Substitutions in a minibinder against Agrobacterium fabrum thymidine kinase

The target is thymidine kinase from Agrobacterium fabrum, an enzyme that phosphorylates thymidine.

Target sequence: MAKLYFNYSTMNAGKSTMLLQASYNYQERGMRTLIFTAAFDDRAGVGRVASRIGLSSEARTFDENTDLFAEVAALHAQAPVACVFVDEANFLSEHHVWQLANIADRLNIPVMTYGLRTDFQGKLFPASKELLAIADELREIRTICHCGRKATMVARFDSEGKVVTEGAQIEVGGNGKYVSFCRRHWVETFNCS

Starting binder, 63 residues: DDDDDDFTMDDFFEQFFELEDMFLEAEEGGGDDPDNAFFLRALFEAFEALFDRYAARWRARLR

This is the structural model for those sequences.
């Protein structure tokens, strides 16, 4: 039976590479995949997923009004879909997470979500909270603090290199400087005065 | 409930995640190491073999 997966980490590095490599391997064997990402691109309905190693793919975008189940069901009826990938899953709404669960349960299509667990203030994203609660499988993508310990938190820095401690949980623009830390160094950084 | 299949979707994702974990660990260790480059090549071949096995089962389930 198909499952809903939540692959979470402290930053996007590595996640896009894994997503794109998986999708590429599916496609080379004639297995159709769908990739969704958040609608931060000004182009109508077209986003992009890119990795540091130069892989990229066009993606379908989602916003608050997107019905992910209906969209996938319609595409699946045209030609079978082997896997649904959702990048930037922390930007989903809670109702989207249940739509993804329905894709797995009712269409028998595995759904691979990738995203952050907590924001730069150490708070859960609403969709990440829902995914942690209902996904069939939870997988932590390990990242490393500068001290060599496992990173579990993310800090945000502005264009001047100063740590950001206040502001919207979601920032349009995507190029904020995010750095992964273990909790100890995150607290030290966050409390920097 | 595909008891007559030797290679299930669960088997695929279990092995896929194992390979991804190895990839992430190798990438963390640096790409310039000659031993790391050899390991990454073998890893990509393992990914390909895994997907070849799964593709045959996925197509069979479509029938």
């Amino acid at each position: 039976m198909a499952k809903l997966y939540f692959n979470y980490s402290t930053m996007n590095a590595g996640k896009s590479t894994m997503l794109l490599q998986a999708s590429y391997n599916y496609q080379e064997r004639g297995m159709r995949t769908l990739i969704f990402t958040a609608a931060f691109d000004d182009r109508a309905g077209v986003g992009r997923v890119a990795s540091r190693i130069g892989l990229s793919s066009e993606a379908r975008t989602f916003d608050e009004n997107t019905d992910l189940f209906a969209e996938v069901a319609a595409l699946h009826a045209q030609a079978p879909v082997a896997c649904v990938f959702v990048d930037e899953a922390n930007f989903l709404s809670e109702h989207h997470v249940w739509q993804l669960a329905n894709i797995a349960d009712r269409l028998n299509i595995p759904v691979m979500t990738y995203g952050l667990r907590t924001d730069f203030q150490g708070k859960l994203f609403p969709a990440s909270k829902e995914l942690l609660a209902i996904a069939d499988e939870l997988r932590e993508i390990r990242t490393i603090c500068h001290c060599g310990r496992k990173a579990t938190m993310v800090a945000r820095f502005d264009s001047e290199g100063k740590v950001v401690t206040e502001g919207a949980q979601i920032e349009v623009g995507g190029n904020g400087k995010y750095v992964s830390f273990c909790r100890r160094h995150w607290v030290e950084t966050f409390n920097c005065s | 409930d595909d008891d007559d299949d030797d290679f299930t979707m669960d088997d695929f994702f279990e092995q896929f995640f194992e390979l991804e974990d190895m990839f992430l660990e190798a990438e963390e260790g640096g790409g310039d190491d000659p031993d790391n480059a050899f390991f990454l090549r073998a890893l990509f071949e393992a990914f390909e073999a895994l997907f070849d096995r799964y593709a045959a089962r996925w197509r069979a389930r479509l029938r």

The site on the target spans a helical face (M18, Q21, A22, N25, Y26, R29), neighboring strands (K3, Y5, N7, M112, Y114, R139) and the surrounding loops. The binder meets it with helices 2 and 3. All structures and binding outcomes here are computed predictions, and none has been measured. Each mutant carries substitutions in the template, meaning the best binder so far.

1. Q: Does E20K/F44A compromise binding relative to the starting template? A: Yes, the predicted loss is large, and the template stays. Binder E20 lies against target M18 and forms a salt bridge with target R139, while binder F44 only grazes target Q21. The mutant cannot be placed reliably, so its contacts are unknown. Repulsion between lysine and R139 is a likely cause, though F44A may contribute.

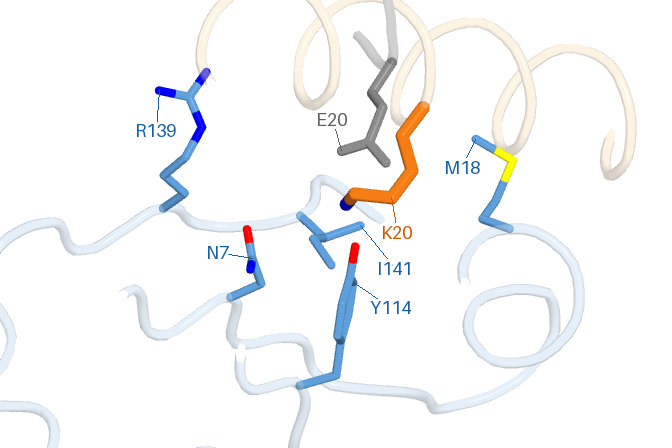
E20K, with the old side chain gray, the new one orange, and target N7, M18, Y114, R139 and I141 blue. Only one of the repeated predictions is pictured each time, with dashes for its possible hydrogen bonds; the description keeps to bonds found in a majority of the models.

2. Q: Is E28F/W58M positive, negative, or null for affinity? A: Negative, by prediction, so neither substitution is kept. Binder position 28 trades a salt bridge with target R142 for contact with target G14. Binder W58 rests on target M31, P80 and A82, whereas methionine finds no stable partner, and binder Y54 and L62 also lose contacts there. A broad ring may be what seats this end of helix 3, but the lost salt bridge could matter too.

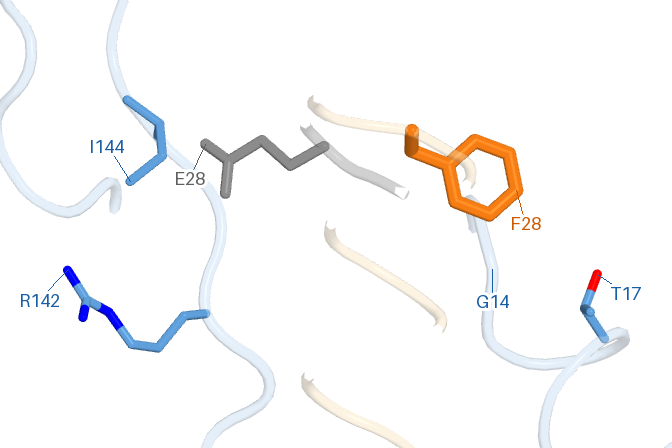
E28F beside target G14, T17, R142 and I144.

3. Q: Would the E20L/L24V mutant outcompete the template for the target? A: No, it is expected to lose, and it is set aside. Binder L20 still touches target M18 and R139 but cannot form a salt bridge. The shorter binder V24 leaves target M18 and I141 and only brushes R142. Lost polar pairing, reduced nonpolar contact or both could explain the decline.

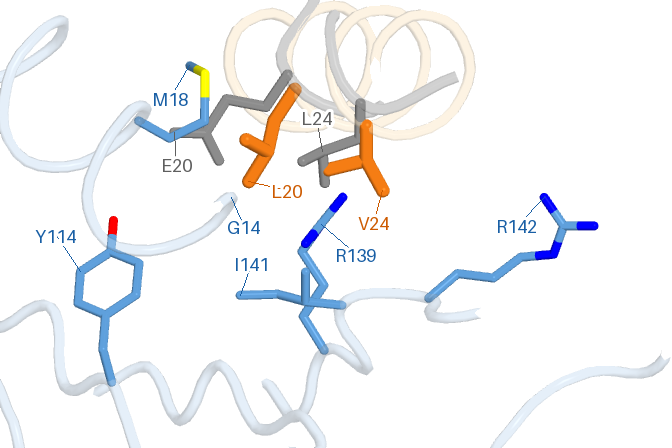
E20L/L24V among target M18, R139, I141 and R142.

4. Q: In terms of binding, is F23Y/R59H an improvement or a regression over the template? A: A predicted improvement, and both substitutions carry forward. Binder H59 keeps the hydrogen bond that arginine makes to the backbone of target R29 and adds contact with target G30. Binder F23 touches target T17, while Y23 has no consistent partner here. The compact histidine ring may suit this loop, although its effect is not isolated.

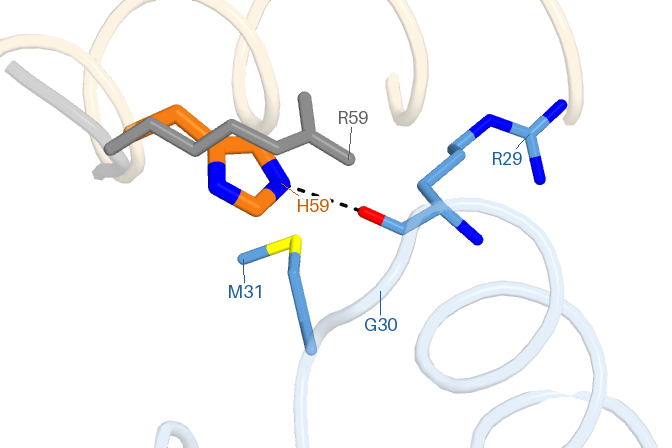
R59H beside target R29, G30 and M31.

5. Q: Claim: M9E/E20Q/H59R is a better binder than the template. Agree or disagree? A: Disagree; predicted binding is about equal, and the template stands. Binder Q20 replaces the salt bridge to target R139 with hydrogen bonds to target N7 and Y114. Binder E9 keeps target P110 but loses A2, and binder R59 only skims target R29, without histidine's hydrogen bond or G30 contact. Gains and losses may cancel.

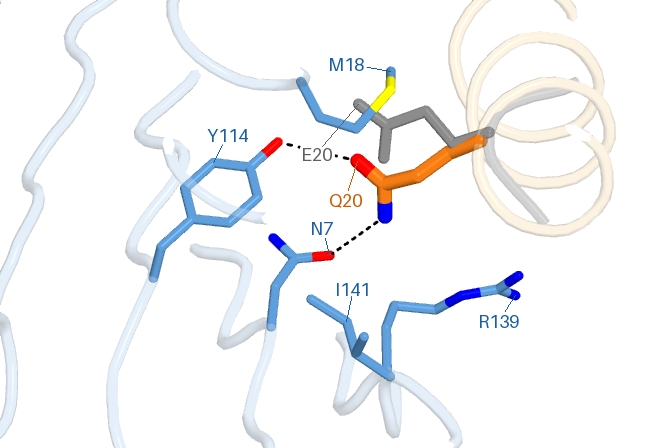
E20Q with target N7, M18, Y114 and R139.

6. Q: Does F12A/F17L/H59S compromise binding relative to the template? A: Yes, severely in the prediction, so it is dropped. In the template, binder F17 nestles against target Y5, M112 and R139, binder F12 grazes target Y26, and binder H59 engages target R29 and G30. No dependable complex emerges for the mutant. Removing these rings probably strips away too much surface, but the blame cannot be divided.

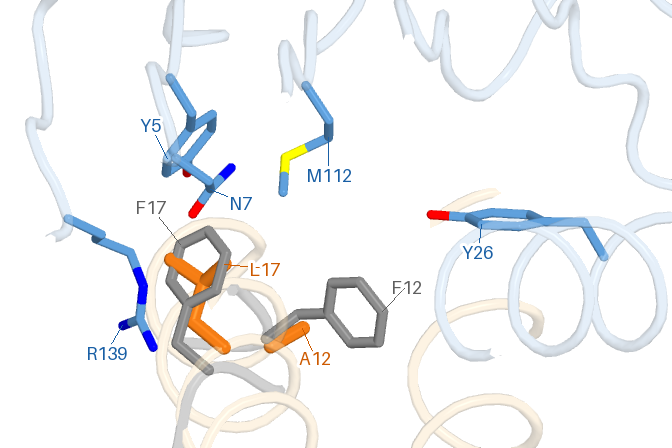
F17L and F12A with target Y5, Y26, M112 and R139.

7. Q: Is F17Y/A55N positive, negative, or null for affinity? A: Strongly negative, as computed, and the template stays. The mutant's placement is too uncertain to show contacts. Tyrosine adds a hydroxyl where binder F17 meets target Y5, M112 and R139, and asparagine adds polar bulk where binder A55 meets target R29. Either could crowd a close fit or bury an unpaired polar group.

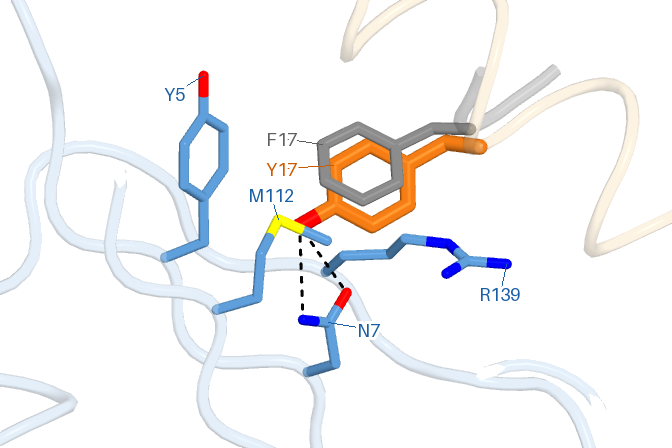
F17Y beside target Y5, N7, M112 and R139.

8. Q: Would E20Q/E28Q outcompete the template for the target? A: Yes, it is predicted to, and it becomes the template. Binder Q20 again exchanges the salt bridge with target R139 for hydrogen bonds to target N7 and Y114, while staying against M18. Binder Q28 hydrogen-bonds to the backbone of target R142 in place of a salt bridge. Binder F16 gains contact with target M112, although binder D10 loses its bridge to target K3. Neutral amides may be easier to bury here than charges, but the credit belongs to the pair.

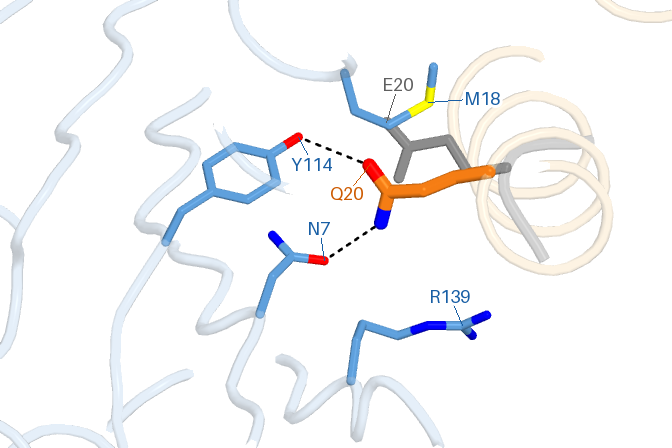
E20Q amid target N7, M18, Y114 and R139.

9. Q: In terms of binding, is F16V/F51L an improvement or a regression over the template? A: A large predicted regression, so it is discarded. Binder F16 reaches target A22 and M112, while valine holds neither. Binder L51 retains target N25, Y26 and R29 but also loses A22, and binder Q20 loses its bond to target N7. The small A22 probably leaves a hollow that takes large side chains to fill.

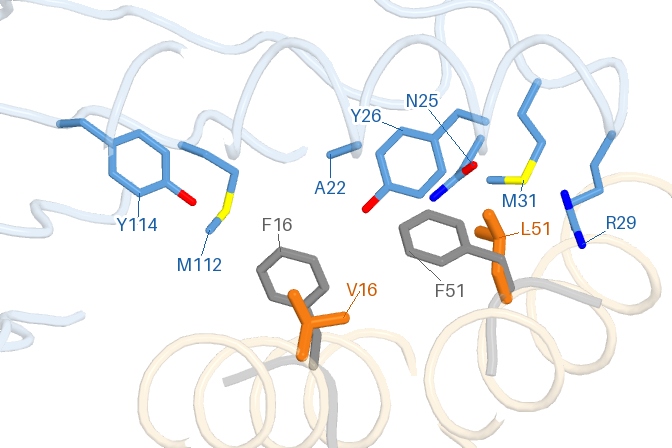
F51L and F16V around target A22, N25, Y26, R29 and M112.

10. Q: Claim: M9E/Q28E/F44L is a better binder than the template. Agree or disagree? A: Disagree; the two are modelled as about equal, and the template is retained. Binder E9 again loses target A2, and binder L44 touches target Q21 as phenylalanine does. Binder E28 gives up the backbone bond to target R142 for contact with I144, while binder D10 regains its bridge to target K3. These positions seem tolerant, unless opposing effects cancel.

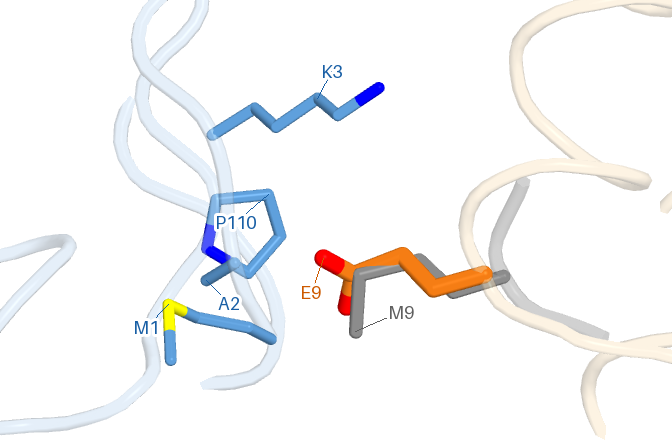
M9E beside target M1, A2, K3 and P110.

11. Q: Does D33S/E45R/W58Y compromise binding relative to the template? A: No, it is a predicted improvement, and all three substitutions carry forward. Binder Y58 keeps tryptophan's contacts with target M31 and A82 but releases P80. Binder positions 33 and 45 have no lasting target contact before or after. Elsewhere, binder D10 pairs with target K3 and binder F16 reaches target M18. The local contacts do not explain the gain; reducing the binder's negative charge might help indirectly.

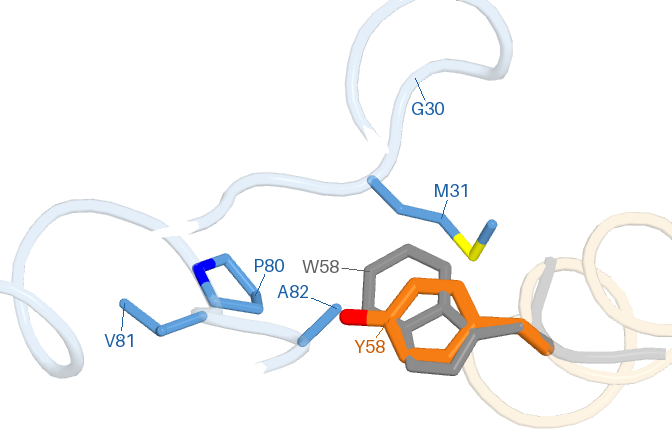
W58Y with target M31, P80 and A82.

12. Q: Is F16D/F51I positive, negative, or null for affinity? A: Strongly negative by prediction, leaving the template unchanged. Binder D16 loses phenylalanine's contacts with target M18, A22 and M112. Binder I51 adds target M31 but loses A22, and the bond from binder Q20 to target N7 disappears. As in mutant 9, uncovering A22 is a plausible cause, and a carboxylate is a poor match for this nonpolar patch.

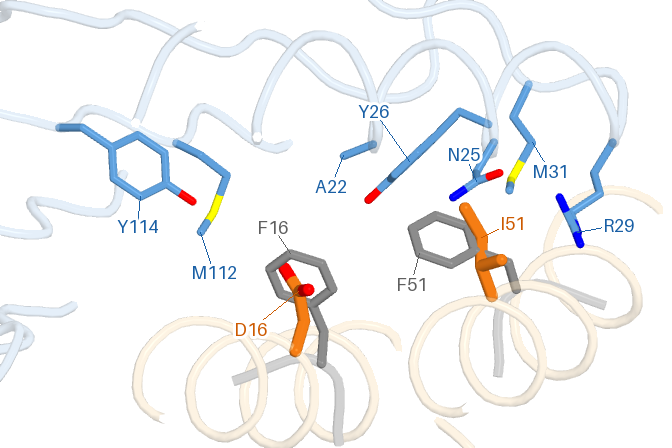
F51I and F16D around target A22, Y26, M31 and M112.

13. Q: Would F12D/Q28N outcompete the template for the target? A: No, it is expected to lose by a wide margin and is not kept. Binder D12 loses the ring's contact with target Y26. Binder N28, shorter than glutamine, only brushes target A13 and R142, without the backbone hydrogen bond. Binder M9 and D10 also lose their partners, while binder T8 takes over target A2 and P110, suggesting that the start of helix 2 shifts.

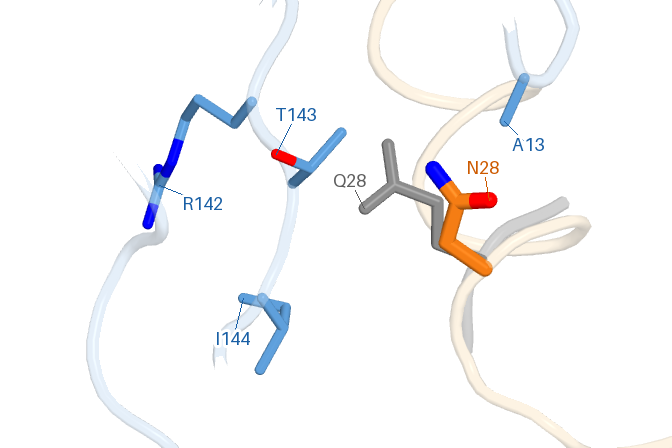
Q28N beside target A13, R142, T143 and I144.

14. Q: In terms of binding, is F51Y/Y58R an improvement or a regression over the template? A: A large computed regression, so the template stays. Binder F51 sits among target A22, N25, Y26 and R29, and binder Y58 covers target M31 and A82. The mutant yields no trustworthy arrangement. An added hydroxyl may not fit at 51, or a charge may be unwelcome at 58.

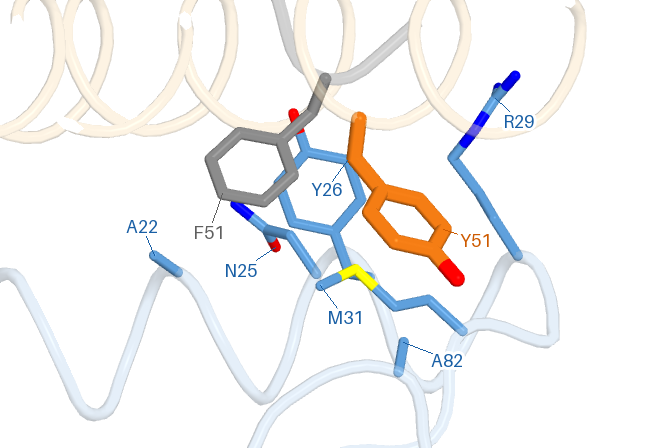
F51Y among target A22, N25, Y26 and R29.

15. Q: Claim: F17N/Y58M is a better binder than the template. Agree or disagree? A: Disagree; it is predicted to bind far worse and is dropped. Binder N17 keeps target R139 but loses Y5 and M112, while binder M58 keeps target M31 but loses A82. Both substitutions remove a ring, and the reduced coverage probably accounts for the loss.

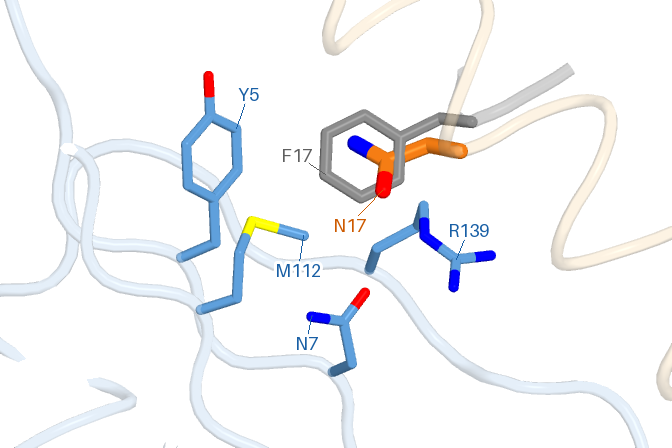
F17N beside target Y5, N7, M112 and R139.

The best design overall is mutant 11, which carries E20Q/F23Y/E28Q/D33S/E45R/W58Y/R59H and is predicted to bind far better than the start, with a confidently modelled interface.

Final sequence: DDDDDDFTMDDFFEQFFELQDMYLEAEQGGGDSPDNAFFLRALFRAFEALFDRYAARYHARLR

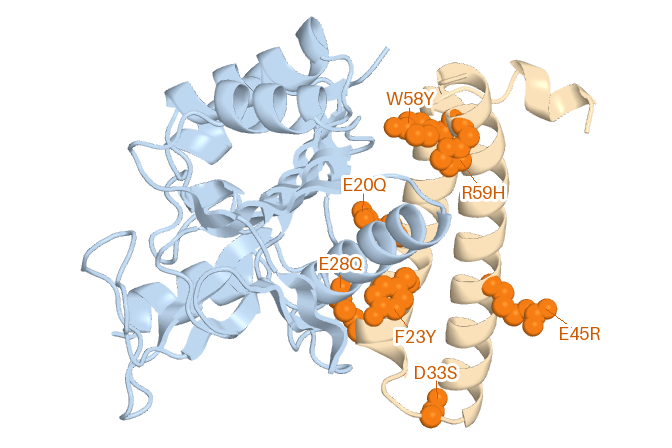
The final complex, with the target pale blue, the binder pale orange, and side chains that differ from the start as orange spheres.

For this target, the predictions favor an aromatic core: binder F16 and F51 over target A22, binder F17 and the untested F13 against target Y5 and M112, and binder F12 on target Y26. They also favor tyrosine or tryptophan at binder position 58, covering target M31 and A82.

Around that core, they favor hydrogen bonds: binder Q20 to target N7 and Y114, and binder Q28 and H59 to the target backbone at R142 and R29, respectively. Binder D10, D21 and D52 form salt bridges with target K3, R139 and R29, though none is varied. Binder positions 9 and 44 appear more forgiving.

The predictions argue against shrinking or charging the core rings, adding hydroxyls at binder 17 or 51, and using lysine or leucine at 20 or methionine or arginine at 58. Because every mutant combines substitutions, each single-position preference remains an inference.